# Side-chain substitutions in a minibinder against a Flavobacterium sugar transferase

A lysine at the end of a helix stands out in an otherwise largely hydrophobic site on this sugar transferase from Flavobacterium aciduliphilum. The sequence used here may be a single domain of the protein. All structures and binding effects below are model predictions, and experiments could tell a different story.

Target sequence: MLLFQSFPVFFSQSRVGKHGKEFKIYKFRTMVVNSEDEYALTKGENDERITTIGHFLRKYKLDEIPQLYNILKGDMSLVGPRPQVISYIQKYPSMYQEILKTKPGMLSYSALIYFNEDELLATKDDIVSYYEEVILPHKYELDKQLYQEKNIKIYFSVLFLYISKLLQNKNKIDG

Starting binder: SMTEKIMKVLFLIVPIIERTQKKVKKIREEGKENGESEEETEEKIFKAIMKGILEMIYVIYVIFQ

Predicted starting complex, target first:
Amino acid sequence: MLLFQSFPVFFSQSRVGKHGKEFKIYKFRTMVVNSEDEYALTKGENDERITTIGHFLRKYKLDEIPQLYNILKGDMSLVGPRPQVISYIQKYPSMYQEILKTKPGMLSYSALIYFNEDELLATKDDIVSYYEEVILPHKYELDKQLYQEKNIKIYFSVLFLYISKLLQNKNKIDG
Amino acid sequence: SMTEKIMKVLFLIVPIIERTQKKVKKIREEGKENGESEEETEEKIFKAIMKGILEMIYVIYVIFQ
């Protein structure tokens, strides 16, 4: 969308949606402009490319609020499997075959489990290897449940658990 | 009470999302049927999405005031 591209506060990336259709996912920019590795994995929460406001946004997942535009446009659901980059789809095609039959979501079981992913990655020496060998397969198994169980109960349970997780992080800050 | 307010917001914004998604789909279908330019159709879609966003903001405002 031209409006999002005209404001440096916004950032977009390509993702793969239902039936393999690519779309641009929108986020608030959390890294310095023109970071050459902005589409690569972070170096965890200590990544020097992340701006001061970017750390706050990422900690509370507020950088993903512009994804509401993707949801309203119909590219995404509020709840569903996390959308993946084309490179991981191409690298692991049999893993994603069934997930791509559904609309991806902003909220998912993998998002709940890996809510503090930046903190976790900051403890690892080989971030890329750990992500690809440990985190990514686990995210796949977690989100697999979302396309196997298609009911409104699952939908609202994911929403409820996500809000509980956000409130838990607020209490950490207050304490 | 905070949990109750958040649940009320969720129950009120989900229908807004669904109505907006249906409106966007209808705008695309009518654009193709009427031979509209891509720019005309995208402008209508943008306006529909902005209205949906404003409706959700209003819901949050009313519940949390």

The lysine is target K73, and it follows Y69, I71 and L72. The binder, 65 residues long, meets this patch with both of its helices. Its first helix also runs across a second target patch formed by F156, F160 and I163. Each mutant is made from the working design, the best found up to that point, and compared with it. Substitutions are always in the binder, and any residue numbered above 65 is the target's.

## F11→T and Q21→L

Both positions lie in the first helix. F11 grazes target F156, while Q21 hydrogen-bonds to the backbone of I71 and rests against L72. The calculation strongly disfavors this mutant and gives it no reliable placement. Leucine cannot make the glutamine's hydrogen bond, a plausible cause, although F11→T may contribute.

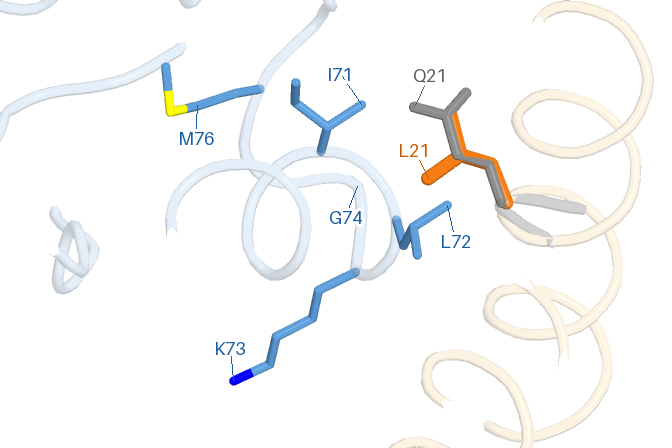
Q21→L overlaid on the earlier pose near I71, L72 and M76, with the old side chain gray, the new one orange and target residues blue. Each close-up shows one of several predicted models, with close polar atoms joined by dashes; the text goes by what most predictions agree on, which may be fewer bonds.

## Q21→V and I49→E

Q21, with its bond to target I71, is replaced along with I49, which lies against Y69, L72 and K73 from the second helix. The pair is expected to reduce affinity sharply, and the binder's position becomes uncertain. Valine forfeits the hydrogen bond, and glutamate may be costly to bury beside Y69 and L72, even with a lysine nearby.

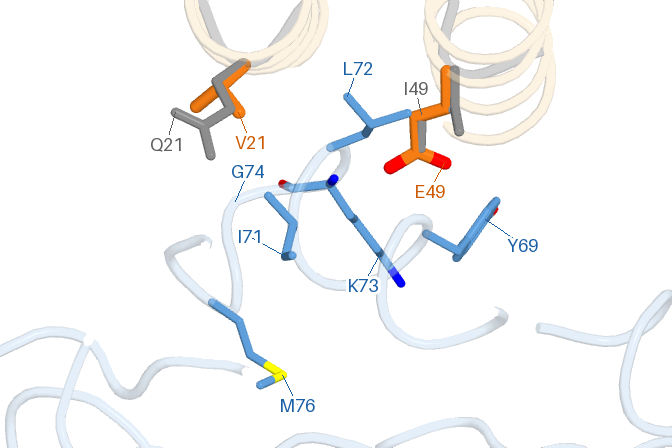
I49→E and Q21→V overlaid on the earlier pose near target Y69, I71, L72 and K73.

## Q21→F and F46→I

Here Q21 changes together with F46, a second-helix residue touching the target's M1, L3 and Y69. By the model, the mutant is far less likely to bind, and no dependable complex emerges. A phenyl ring offers nothing to the polar backbone of I71, and isoleucine may cover Y69 less well than the ring it replaces.

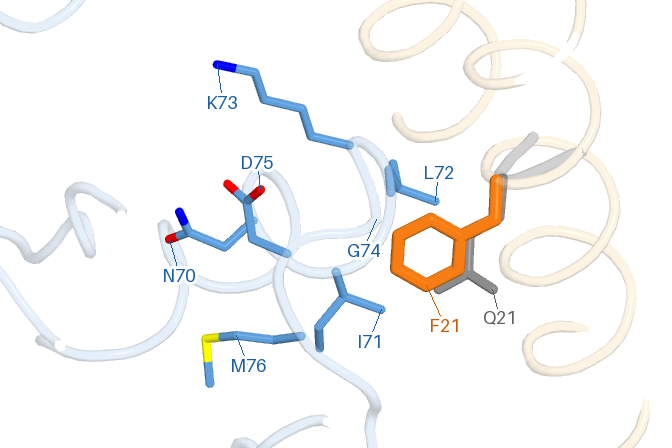
Q21→F overlaid on the earlier pose near target I71, L72, G74 and M76.

## K23→R and I49→S

K23, in the first helix, has no lasting contact with the target, whereas I49 touches Y69, L72 and K73. The calculation favors this mutant, and it becomes the working design.

R23 also stays clear of the target. S49 keeps Y69 and L72 but lets go of K73, and binder R28 no longer holds its positive charge near that lysine. A smaller side chain may ease the fit here, though the effects of the two substitutions cannot be separated.

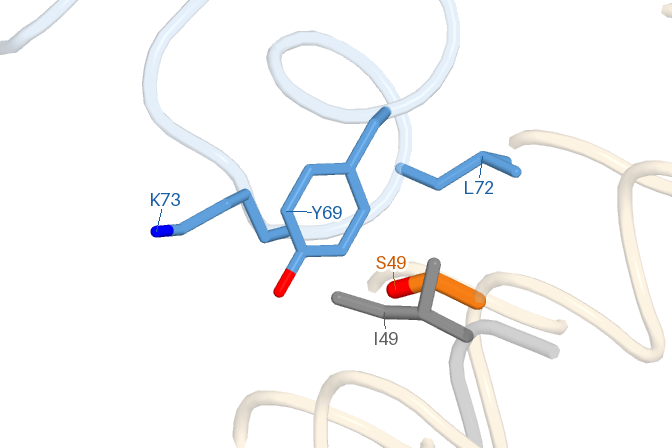
I49→S beside target Y69, L72 and K73.

## Q21→V and R28→W

Both original side chains hydrogen-bond from the first helix to the target backbone, Q21 at I71 and R28 at K73. A large loss of affinity is expected, and the model cannot settle on a binding mode. Valine cannot form such a bond, and tryptophan lacks arginine's flexible reach, so both anchors are probably lost.

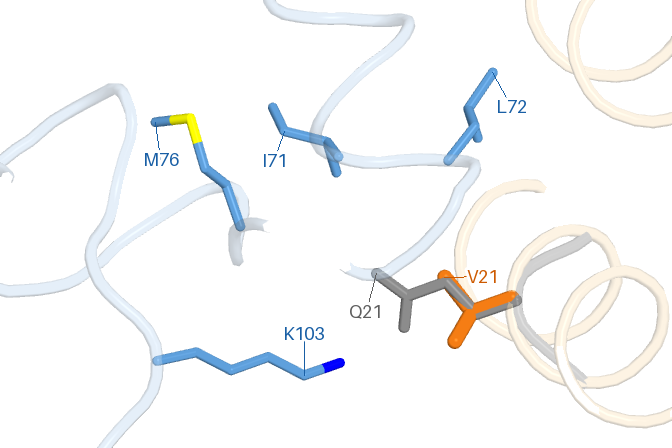
Q21→V overlaid on the earlier pose near target I71, L72, M76 and K103.

## Q21→A and E42→D

Q21 bonds to the backbone of target I71, and E42, in the second helix, forms a salt bridge with K73. This mutant is heavily disfavored by the calculation, with no trustworthy pose. Aspartate keeps the charge but may fall short of the lysine. Alanine is too small to crowd anything, which suggests that the recurring problem at position 21 is the missing amide.

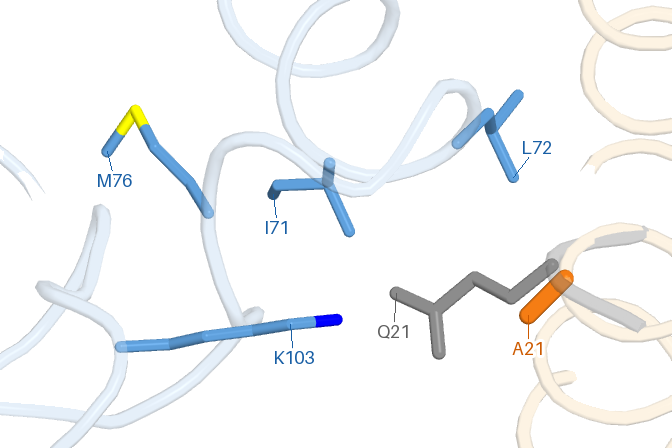
Q21→A overlaid on the earlier pose near target I71, L72, M76 and K103.

## M2→Q and S49→V

M2, at the start of the first helix, brushes target L167, and S49 sits against Y69 and L72. Predicted affinity is essentially unchanged, so the working design stays.

Q2 lightly touches K170 instead. V49 regains K73, binder I17 and Q21 add contacts with I71 and G74, and R28 moves back near the lysine's like charge. These shifts may offset one another. Position 49 apparently accepts a small side chain whether polar or not.

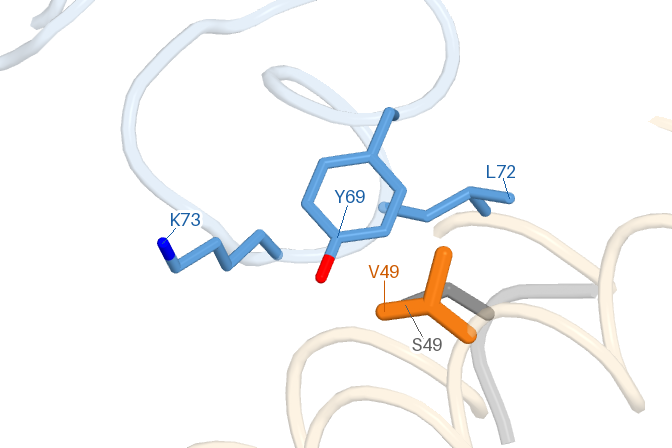
S49→V beside target Y69, L72 and K73.

## V24→Y and R28→Y

V24 leans on target K73, and R28, one helical turn along, bonds to that residue's backbone. The model finds the mutant much less likely to bind and cannot place it with confidence. Two rings may be too bulky around the lysine, and the arginine's hydrogen bond is probably lost as well.

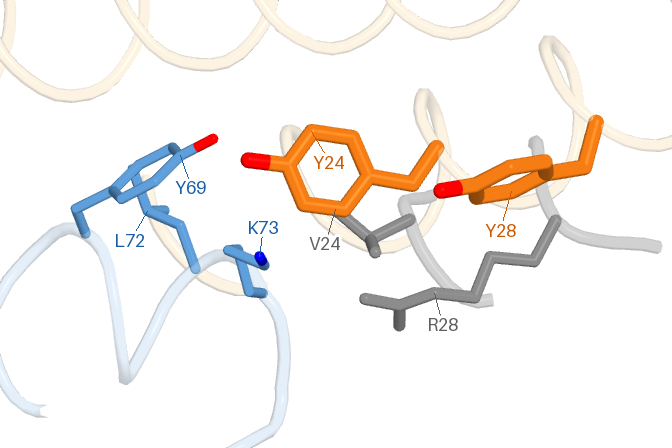
V24→Y and R28→Y near target Y69, L72 and K73.

## E42→S and S49→Y

In the second helix, E42 pairs with target K73 and S49 contacts Y69 and L72. Affinity is expected to fall steeply, and no well-defined complex results. Serine cannot make a salt bridge, while tyrosine may overfill a space that accommodates serine, valine or isoleucine.

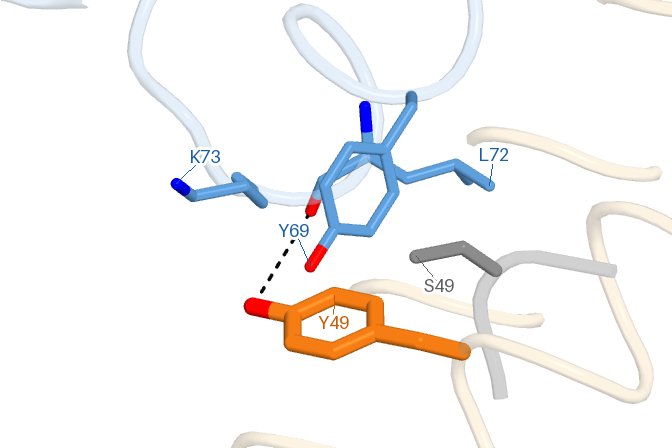
S49→Y beside target Y69, L72 and K73.

## I6→N and M56→Q

I6, in the first helix, rests on target I163, and M56, in the second, skims L68 and L72. The calculation disfavors the pair by a wide margin and leaves the pose unresolved. Each substitution sets a polar amide against hydrophobic surface, probably giving up water without gaining a hydrogen-bond partner.

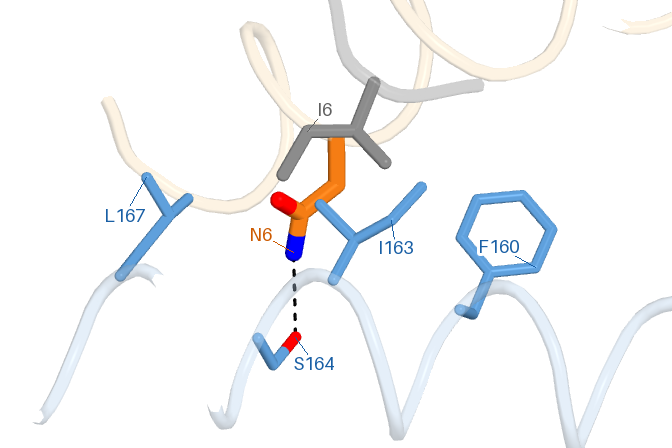
I6→N near target F160, I163 and L167.

## I17→V and E42→R

I17 contacts target L72 from the first helix, and E42 supplies the salt bridge to K73. Binding becomes far less likely, by the model, which offers no convincing placement. Turning attraction to the lysine into repulsion seems the likelier cause, although valine also trims a hydrophobic contact.

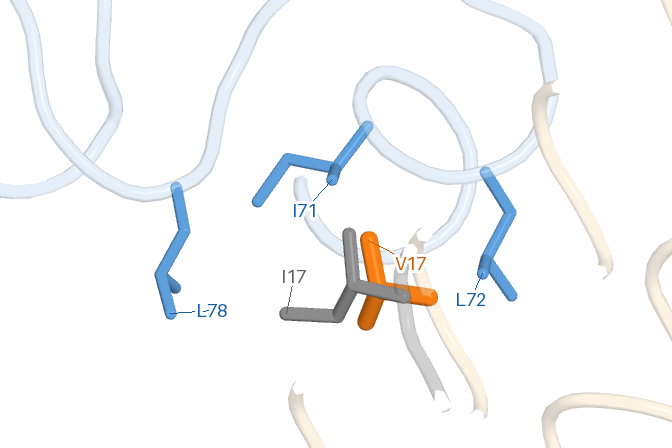
I17→V near target I71, L72 and L78.

## L10→F and M50→P

L10, in the first helix, lies against target L159 and I163, while M50, in the second, touches Y69. These substitutions are expected to reduce affinity, and they are not kept.

F10 leaves I163 and spreads across L78, I152, Y155, F156 and L159, with neighboring binder residues adding contacts. P50, however, loses Y69, and S49 loses L72. Proline lacks the backbone hydrogen that a helix needs and may distort this stretch, but the larger ring could also be at fault.

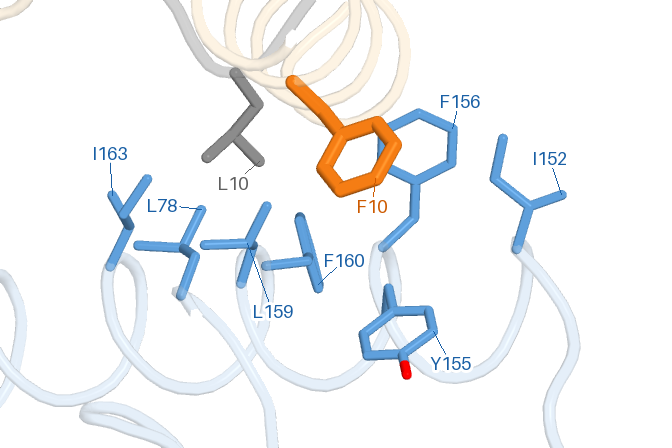
L10→F among target L78, I152, Y155, F156 and L159.

## L10→Y and F46→L

L10 meets target L159 and I163, and F46 rests against Y69. The calculation disfavors the mutant, leaving the working design in place.

Y10 exchanges I163 for F156 while keeping L159, and L46 still reaches Y69. Both rings tried at position 10 give up I163, so leucine may suit this hollow better. The loss of the aromatic ring at 46 is an equally possible explanation.

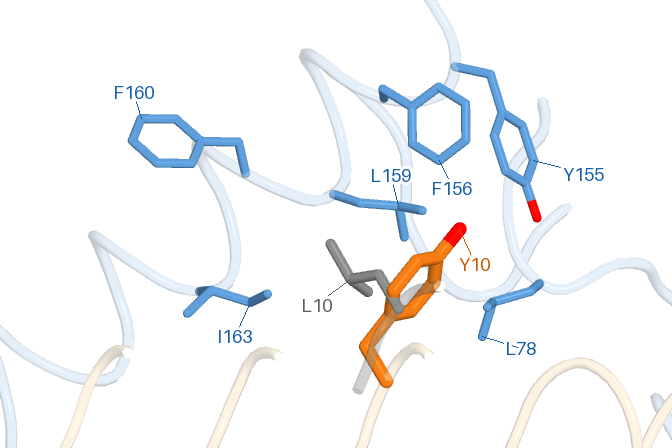
L10→Y near target F156, L159 and I163.

## T20→N and E43→M

T20, in the first helix, touches target L72, and E43, in the second, makes no persistent contact. Together the substitutions are expected to enhance affinity, and both are carried forward.

N20 keeps the contact with L72 and adds a hydrogen bond to its backbone, while M43 stays off the target. Binder I17 shifts from L72 to I71, Q21 shifts from L72 to G74, and R28 again approaches the charge of K73. The new hydrogen bond is the most evident explanation, though it is not tested alone.

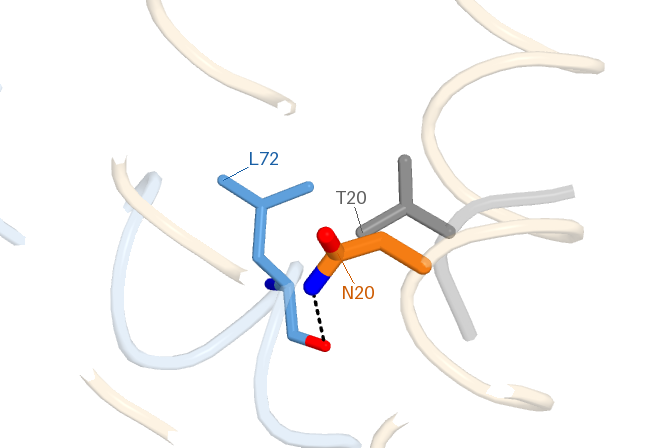
T20→N beside target L72.

## N20→Q and R28→L

N20 bonds to the backbone of target L72, and R28 now sits near the like charge of K73. By the model, this mutant is much less likely to bind, and its pose is uncertain. Glutamine's extra carbon may misplace the amide. Leucine removes a possible repulsion, but also any chance of the backbone bond that R28 makes in earlier designs.

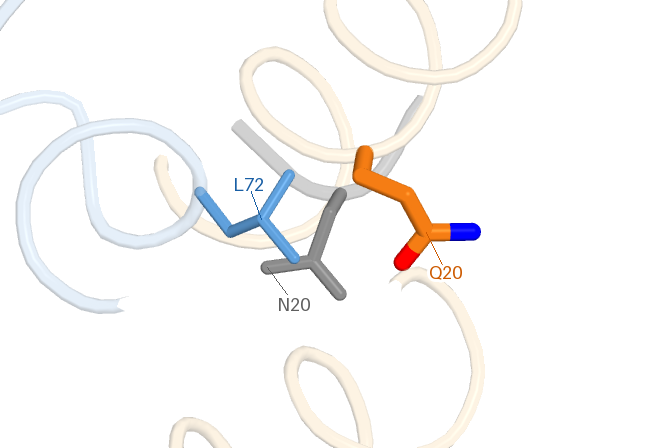
N20→Q beside target L72.

## I17→L and Q21→Y

I17 lies against target I71, while Q21 bonds to that residue's backbone and touches G74. A large drop in affinity is expected, with no credible binding mode. Tyrosine can form hydrogen bonds, but its hydroxyl sits at the end of a rigid ring and probably cannot stand in for the amide. Leucine's different branching may add to the misfit.

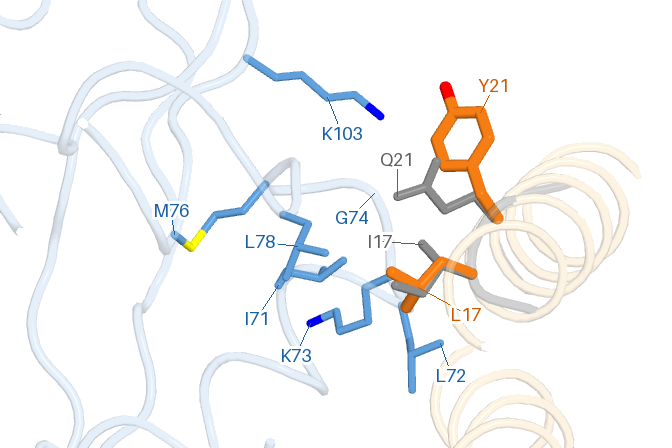
Q21→Y and I17→L overlaid on the earlier pose near target I71, L72, G74 and L78.

## F11→Y and P15→G

Neither F11 nor P15, both in the first helix, holds a steady contact with the target in the working design. The mutant is more likely to bind, by the model, and becomes the new working design.

Y11 lies against target F156, while G15 stays out of contact. Binder M7 also gains F156, V14 gains Y155 and F156, and I6 loses I163. Removing the proline may let the helix settle onto these aromatic residues, or the tyrosine may draw it there.

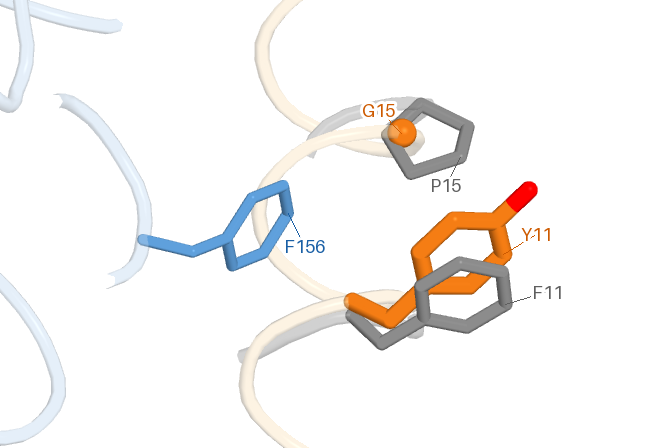
F11→Y and P15→G, shown with target F156.

## K32→E and G52→A

K32 in the first helix and G52 in the second both lack stable contacts with the target. The calculation rates the mutant about level with the working design, which is retained.

E32 remains away from the interface. The methyl group of A52 reaches target L72, and binder M56 gains L68, but these additions bring no evident benefit.

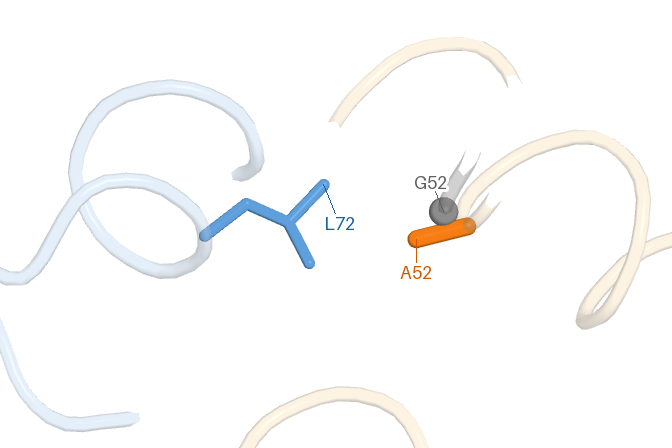
G52→A beside target L72.

## T3→A and G52→A

Binder T3, early in the first helix, touches target F160, while G52 has no steady partner. No appreciable change in affinity is expected, and the working design stands.

A3 loses F160, while A52 again meets L72 and M56 meets L68. Since both mutants containing A52 are neutral, the simplest reading is that neither its contact nor that of T3 matters much.

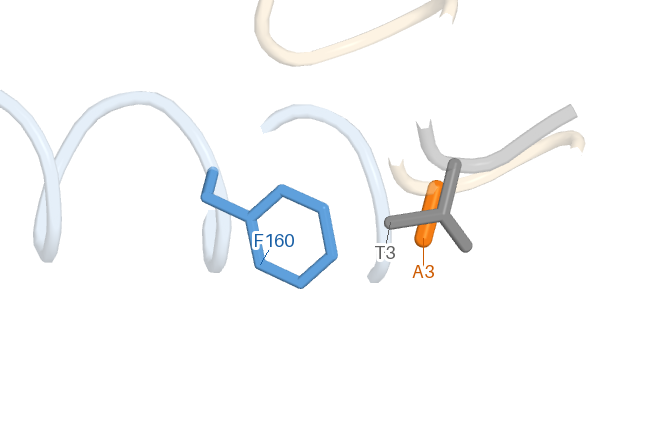
T3→A near target F160.

## The resulting design

The best design carries F11→Y, P15→G, T20→N, K23→R, E43→M and I49→S. The calculation favors it strongly over the starting binder and models its interface with confidence.

Final binder: SMTEKIMKVLYLIVGIIERNQKRVKKIREEGKENGESEEETEMKIFKASMKGILEMIYVIYVIFQ

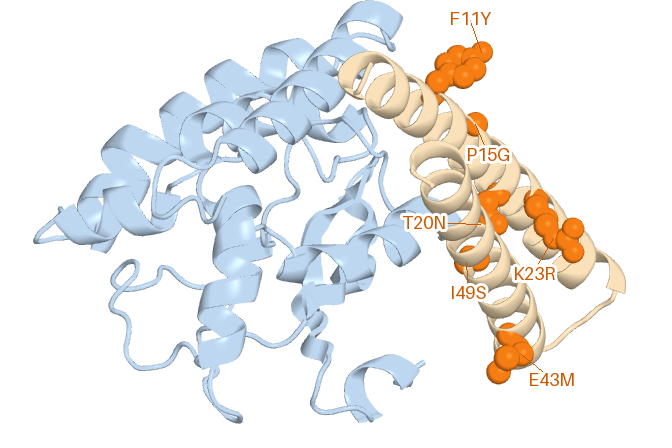
The final complex, with the target pale blue, the binder pale orange and side chains that differ from the start as orange spheres.

## What the target asks of a binder

The predictions favor polar side chains that reach the exposed target backbone around the end of the K73 helix. In the final design, binder N20 bonds to L72, Q21 to I71 and M76, and R28 to K73. Every mutant lacking Q21 or R28 is strongly disfavored, as is every one lacking E42, although its salt bridge to K73 is not evident in the final model. Because substitutions come in pairs, these assignments remain inferences.

Around those bonds, the predictions favor hydrophobic cover. Binder F46 and M50 lie on target Y69, I53 and M56 on L72, I17 on I71 and L78, and V24 and I45 on K73, with a small residue such as serine or valine at position 49. On the second patch, M7, L10, Y11 and V14 cover target Y155, F156, L159 and F160, with tyrosine at 11 and glycine at 15 favored as a pair.

The disfavored mutants suggest avoiding rings at binder positions 10, 24 and 49, a charge at 49, polar amides at 6 and 56, and proline within the contacting helices. Added contact alone does not ensure higher predicted affinity against this target.